The target is a bacterial Pleckstrin homology domain-containing protein from Peptostreptococcaceae, possibly one domain of it. The site is a face of beta strands, bordered by loops and helical residues.

Target sequence: MFGFGKRKSKEVVPVGLKDLNKKEIEIHNLLQEKVKDYLLDDEAVYQEGRLMKTSYFATNKRIITIFAASNKLRGVQVNSYYYSNMVGVKYNEGLSKKLNYDIITIDLKGTIEKLTIQLPAEVTREMYKTISEYISVNNI

The binder is a 64-residue minibinder with two helices at the interface.

Starting sequence: SKRERQLIMMEMMQKAQQESALLLVAVHEAREAGDEERASRLQAQLRATERQLAELDKADDAAD

Predicted structure:
Amino acid sequence: MFGFGKRKSKEVVPVGLKDLNKKEIEIHNLLQEKVKDYLLDDEAVYQEGRLMKTSYFATNKRIITIFAASNKLRGVQVNSYYYSNMVGVKYNEGLSKKLNYDIITIDLKGTIEKLTIQLPAEVTREMYKTISEYISVNNI
Amino acid sequence: SKRERQLIMMEMMQKAQQESALLLVAVHEAREAGDEERASRLQAQLRATERQLAELDKADDAAD
Repeated sequence: MFGFGKRKSKEVVPVGLKDLNKKEIEIHNLLQEKVKDYLLDDEAVYQEGRLMKTSYFATNKRIITIFAASNKLRGVQVNSYYYSNMVGVKYNEGLSKKLNYDIITIDLKGTIEKLTIQLPAEVTREMYKTISEYISVNNI
Repeated sequence: SKRERQLIMMEMMQKAQQESALLLVAVHEAREAGDEERASRLQAQLRATERQLAELDKADDAAD
């Protein structure tokens, strides 16, 4: 199935991209196509966004991050953070005084390394719900 | 090599981006706890990380 499966009537900039300039939006759109090469069977993207050269894709299985600073996409690194490897998730509201951006902080199994996601509040909240759902249901 | 340096710079940017988000949360938590000395130290670290990101971003754009 395609990403969210939702059809939009107009070419509206997704909320997770709303504050990006045209170059950053173009890069994310190319990465949106590229991420399809890495999706598993029956895997779908539920939410997406981009900040500071990193694009985030929340699926039904993992958070995928792709760092890319150029639309030429030379040698990008694709990182996967499966929900089964997450031990805790924290949500902070209103930390960006210039933008209405929230932050998710995720603790990972077997390391003190953390994953952070900082995006516009609406999409960050939906990502938090997705992460929380799959962590709590699958870890008991 | 040039490719190796580019890959190192990308890794540095990714790590700095993650660190800046962690510092933003840490500054907030210190202020909520009333620990203004710790918040001030963390804020200084955050500003330094943001400057590093700006420098790395400029270098990446120049290579583009």

All structures and binding outcomes here come from prediction, not experiment. Each variant is compared with the baseline, the best design so far, and substitutions are always in the binder.

## Variant 1

Q: What is the net effect on binding of changing Ala21 to Glu?

A: A predicted net loss. Ala21, in helix 1, rests against target Thr116, whereas the glutamate variant cannot be placed reliably. A long, charged side chain probably fits poorly against these strands. Alanine stays.

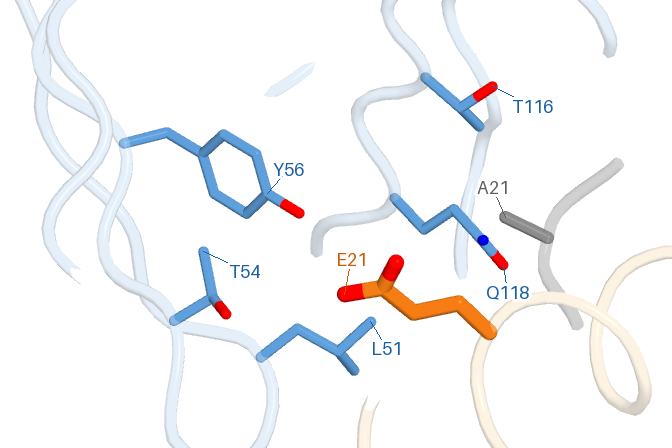
Ala21 to Glu, with the old side chain gray, the new one orange, and target residues including Tyr56, Thr116 and Gln118 blue. Here and below, any dashes link polar atoms that lie close in one sampled model; the text goes by what most predictions agree on, which may be fewer bonds.

## Variant 2

Q: Could Ala21 to Pro, with His28 to Glu, cost the binder some grip?

A: No, the modelled grip stays about as before. Pro21 keeps target Thr116 and adds Ile103 and Gln118, while Glu28 lies against target Leu95, as histidine does. Hydrogen bonds elsewhere are both gained and lost, perhaps cancelling out. Neither substitution is kept.

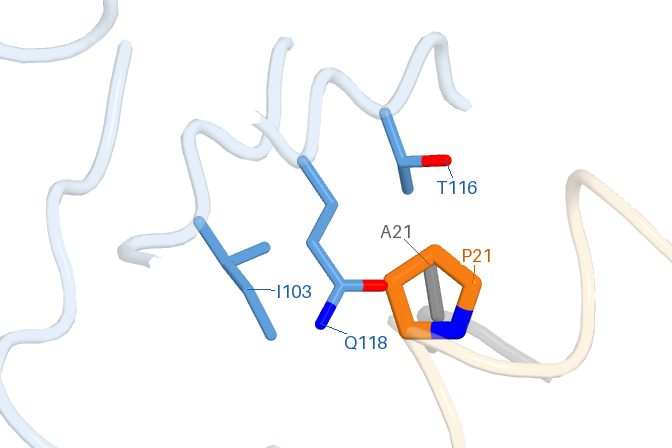
Ala21 to Pro, with target Ile103, Thr116 and Gln118.

## Variant 3

Q: How does Leu24 to Arg affect the bound state?

A: It is predicted to be stabilised. Leu24, in helix 1, touches target Leu95 and Ile103. Arginine keeps Ile103, trades Leu95 for Pro14 and hydrogen-bonds to target Gln118. Its hydrocarbon stem and polar tip plausibly suit this mixed surface. Arg24 joins the baseline.

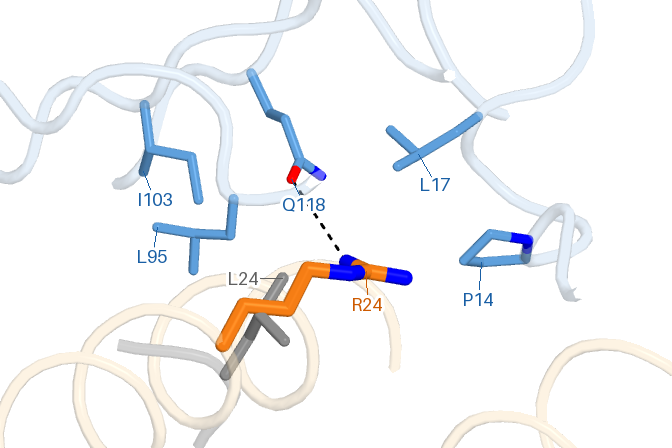
Leu24 to Arg, with target Pro14, Leu95, Ile103 and Gln118.

## Variant 4

Q: What does Asp61 to Pro do to binding overall?

A: A net loss is computed. Asp61, in helix 2, forms a salt bridge with target Lys53, while proline only grazes target Lys23. Both the missing charge and proline's tendency to disrupt helices may contribute. Aspartate stays.

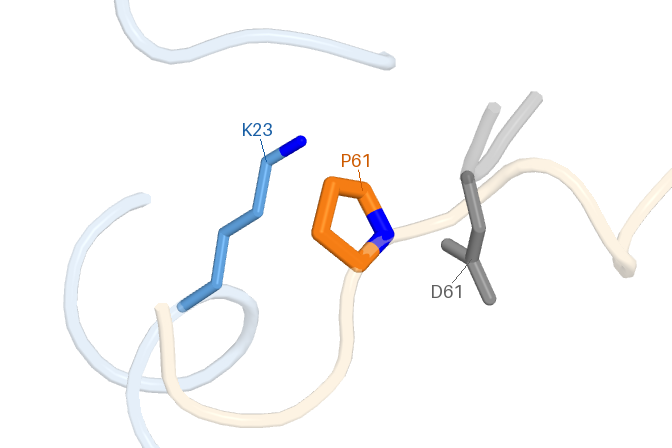
Asp61 to Pro near target Lys23, with the old binder laid onto the new pose.

## Variant 5

Q: Could Gln17 to His, with Glu29 to Asp, loosen the binder's hold?

A: Yes, the predicted hold loosens. In helix 1, His17 hydrogen-bonds to target Tyr56 instead of the Leu51 backbone, and Asp29 preserves the salt bridge to target Lys90. The binder shifts, losing helix 2 contacts with target Met52 and Lys53. Either substitution could be responsible, and both are dropped.

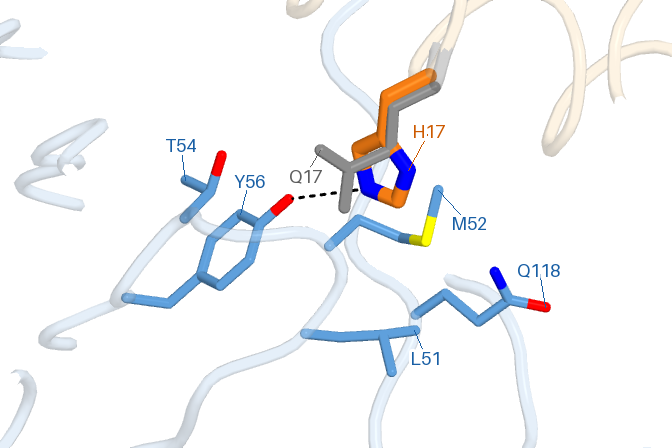
Gln17 to His, with target Leu51, Met52 and Tyr56.

## Variant 6

Q: How would you characterise the impact of Ala21 to Val, with Ala54 to Asp?

A: The modelled complex is destabilised. Val21 reaches target Ile103 and Gln118 as well as Thr116, while Asp54, in helix 2, loses alanine's faint touch on target Val15. The binder moves and loses salt bridges to target Lys53. Branched valine may displace it, but the two effects cannot be separated. The baseline stands.

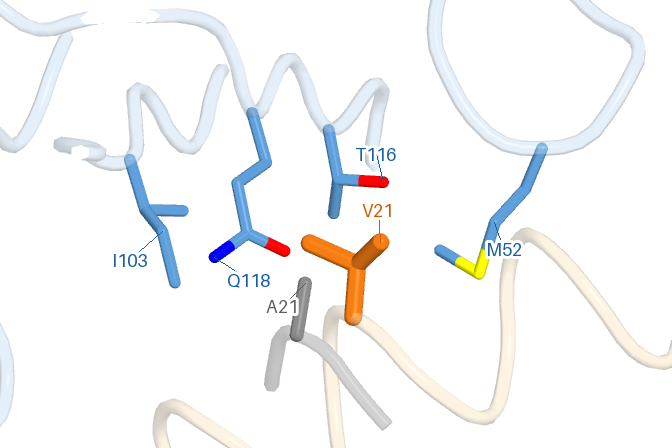
Ala21 to Val, with target Ile103, Thr116 and Gln118.

## Variant 7

Q: What is the net effect of Asp57 to Leu?

A: Essentially none is predicted. Asp57, in helix 2, touches target Met52 and pairs with the charge of Lys53; leucine merely leans on Lys53. Binder Gln17 regains a hydrogen bond to target Tyr56, possibly compensating. Aspartate stays.

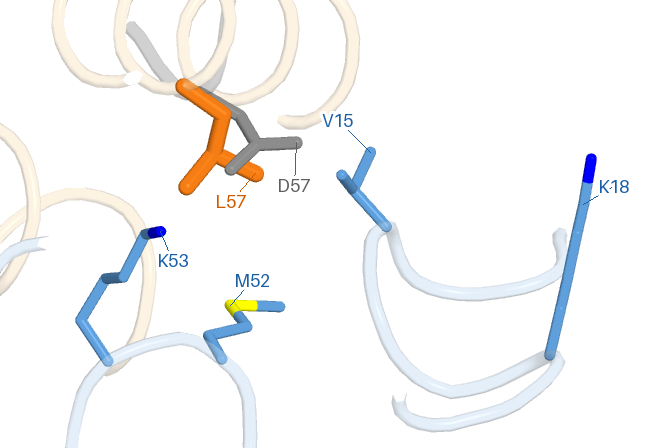
Asp57 to Leu, with target Met52 and Lys53.

## Variant 8

Q: Could Val25 to Leu cost the binder some grip?

A: Yes, the computed grip loosens greatly. Val25, in helix 1, sits against target Asn92 and Ile103; with leucine, no trustworthy arrangement emerges. Leucine branches farther from the backbone and may put bulk where there is little room. It is discarded.

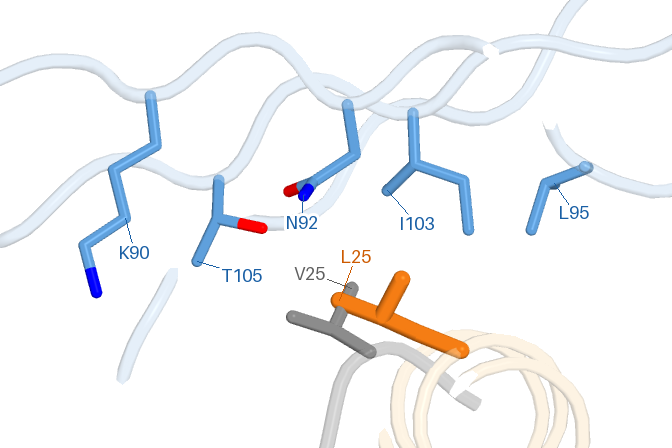
Val25 to Leu, with target Asn92, Ile103 and Thr105.

## Variant 9

Q: What impact does Val25 to Ile have on the bound state?

A: The predicted bound state is stabilised. Isoleucine keeps target Asn92 and Ile103. Elsewhere, binder Ala21 reaches target Ile103, and binder Arg47 touches target Val12 and hydrogen-bonds to the Lys10 backbone. Unlike leucine, isoleucine shares valine's branching next to the backbone, suggesting that shape matters here. Ile25 is carried forward.

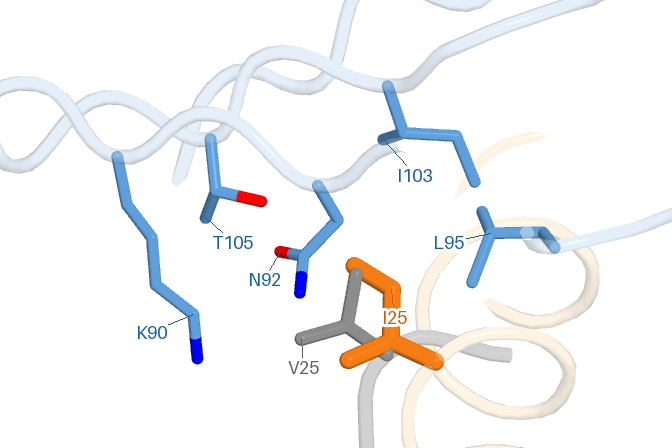
Val25 to Ile, with target Asn92, Ile103 and Thr105.

## Variant 10

Q: What is the net effect of Met10 to Ala, with Glu50 to Gln?

A: A predicted net gain in binding. Ala10, in helix 1, still meets target Phe67. Gln50, in helix 2, keeps target Pro14 and the hydrogen bond to the Val15 backbone, and lies against Val15 instead of Val12. A neutral residue may suit this nonpolar stretch, though neither substitution is tested alone. Both are kept.

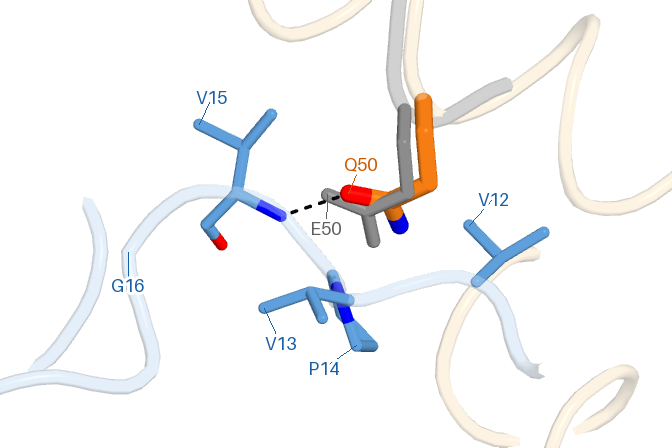
Glu50 to Gln, with target Val12, Pro14 and Val15.

## Variant 11

Q: Could Asp60 to Leu weaken the binder's grip?

A: No, the modelled grip tightens. Asp60, in helix 2, has a salt bridge to target Lys53 and hydrogen bonds to Ser70. Leucine gives these up and settles against target Lys53 and Phe67, while binder Asp61 gains a salt bridge to target Lys23. Covering nonpolar surface may repay the lost polar contacts. Leu60 joins the baseline.

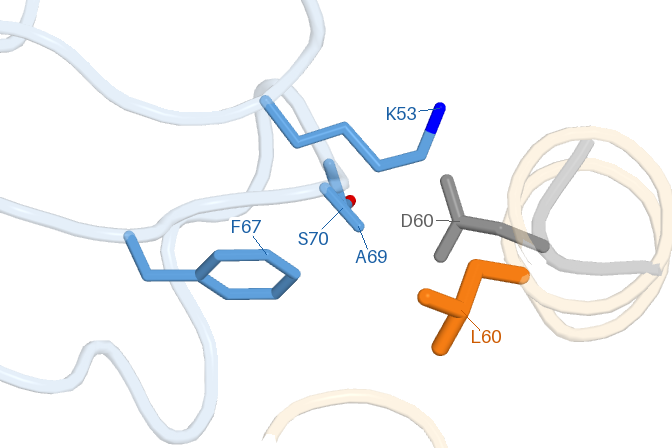
Asp60 to Leu, with target Lys53, Phe67 and Ser70.

## Variant 12

Q: How does the bound state respond to Asp64 to Asn?

A: It is computed to be essentially unaltered. The binder's terminal residue still touches target Ser70 but loses its hydrogen bond there and its salt bridge to target Lys23. Such bonds may be worth little at a flexible chain end. Aspartate stays.

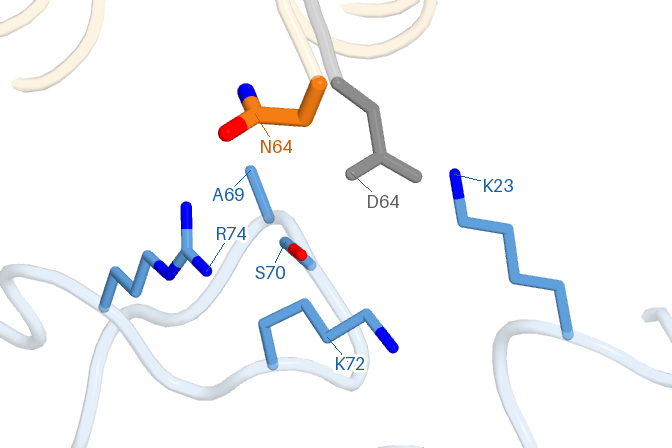
Asp64 to Asn, with target Lys23 and Ser70.

## Variant 13

Q: What does Arg24 to Ser do to binding overall?

A: No clear net effect is predicted. Arginine contacts target Leu17 and Leu95 and hydrogen-bonds to Gln118, whereas serine only brushes Leu95. The contacts do not explain this tolerance; perhaps the earlier gain owes something to removing leucine. Arg24 stays.

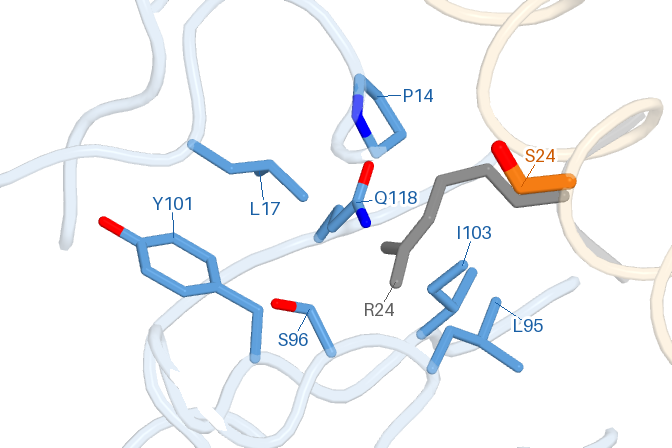
Arg24 to Ser, with target Leu17, Leu95 and Gln118.

## Variant 14

Q: Could Gln14 to Arg, with Asp61 to Ser, cost the binder some grip?

A: Yes, the predicted grip loosens sharply. Arg14 leaves target Phe67 and Gln77 for a salt bridge with Glu113. Along helix 1, binder Met13 loses target Phe67, and binder Gln18 loses its hydrogen bonds to target Thr116. Ser61 replaces salt bridges to target Lys23 and Lys53 with a hydrogen bond to Lys53. Both helices suffer, so neither substitution can be singled out, and both are dropped.

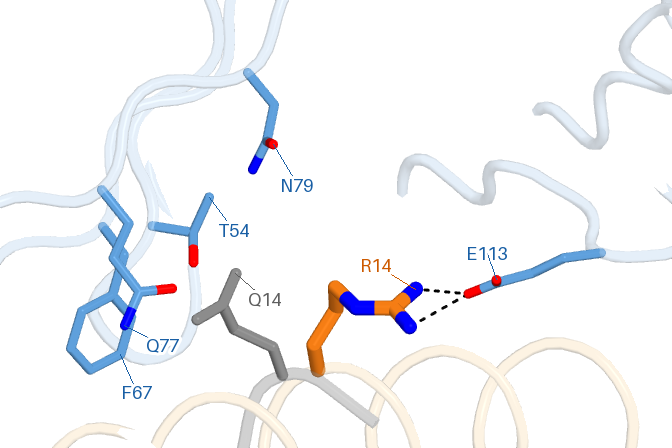
Gln14 to Arg, with target Phe67, Gln77 and Glu113.

## Variant 15

Q: How would you characterise the impact of Leu60 to Phe?

A: The modelled complex is about as stable as before. Phenylalanine keeps target Lys53 and Phe67 and adds Ala69, suggesting that leucine already supplies the useful nonpolar contact. Leu60 stays.

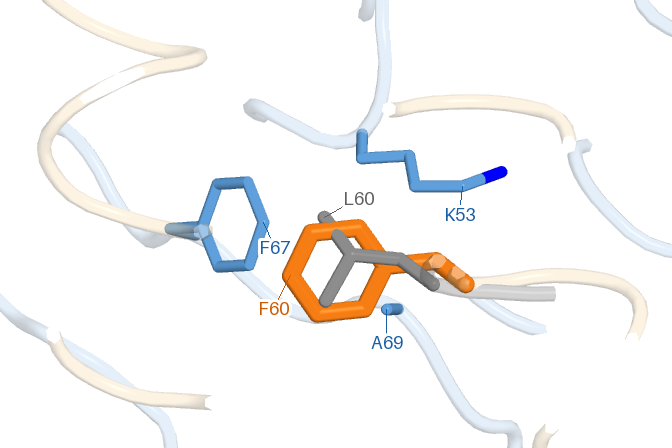
Leu60 to Phe, with target Lys53, Phe67 and Ala69.

## Variant 16

Q: What is the net effect of Gln17 to Thr, with Gln50 to Trp?

A: A computed net gain in binding. Thr17 loses glutamine's hydrogen bonds to target Thr54 and the Leu51 backbone. Trp50 keeps target Pro14 and exchanges Val15 for Val13. New hydrogen bonds join binder Ser20 to target Gln118, and binder Arg24 to the backbone of target Tyr101. Aromatic rings often sit well on proline, but either substitution could drive the gain. Both are kept.

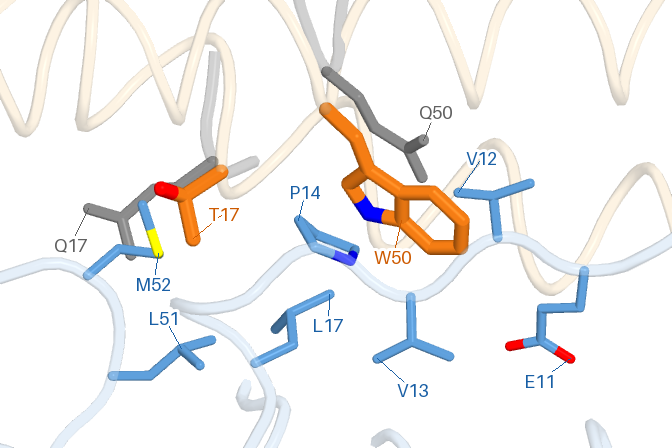
Gln50 to Trp and Gln17 to Thr, with target Val13, Pro14, Leu51 and Met52.

## What the predictions favour

Variant 16 is the best design, predicted to bind far better than the start, with a confidently modelled interface. It carries Ala10, Thr17, Arg24, Ile25, Trp50 and Leu60.

Final sequence: SKRERQLIMAEMMQKATQESALLRIAVHEAREAGDEERASRLQAQLRATWRQLAELDKALDAAD

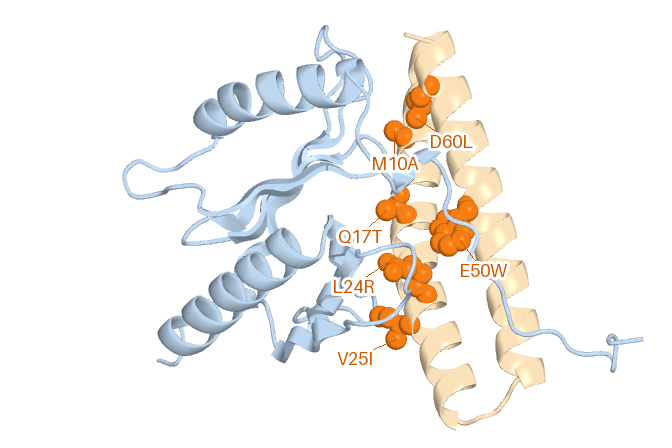
The final complex, target pale blue and binder pale orange, with side chains that differ from the start as orange spheres.

On binder helix 1, the predictions favour a compact residue at 21 against target Ile103 and Thr116, and isoleucine at 25 against target Asn92 and Ile103. Glutamines at 14 and 18 supply hydrogen bonds to target Gln77 and Thr116. Position 24 accepts polar residues as different as arginine and serine.

On helix 2, they favour leucine or phenylalanine at 60 beside target Lys53, and aspartate at 61 facing target Lys23 and Lys53. Paired substitutions also point to an uncharged residue, such as tryptophan, at 50 over target Pro14. The charges at binder positions 57 and 64 each appear dispensable.

The predictions argue against glutamate at 21, leucine at 25 and proline at 61. Arginine at 14, histidine at 17 and valine at 21 are suspect too, though each shares the blame with a second substitution.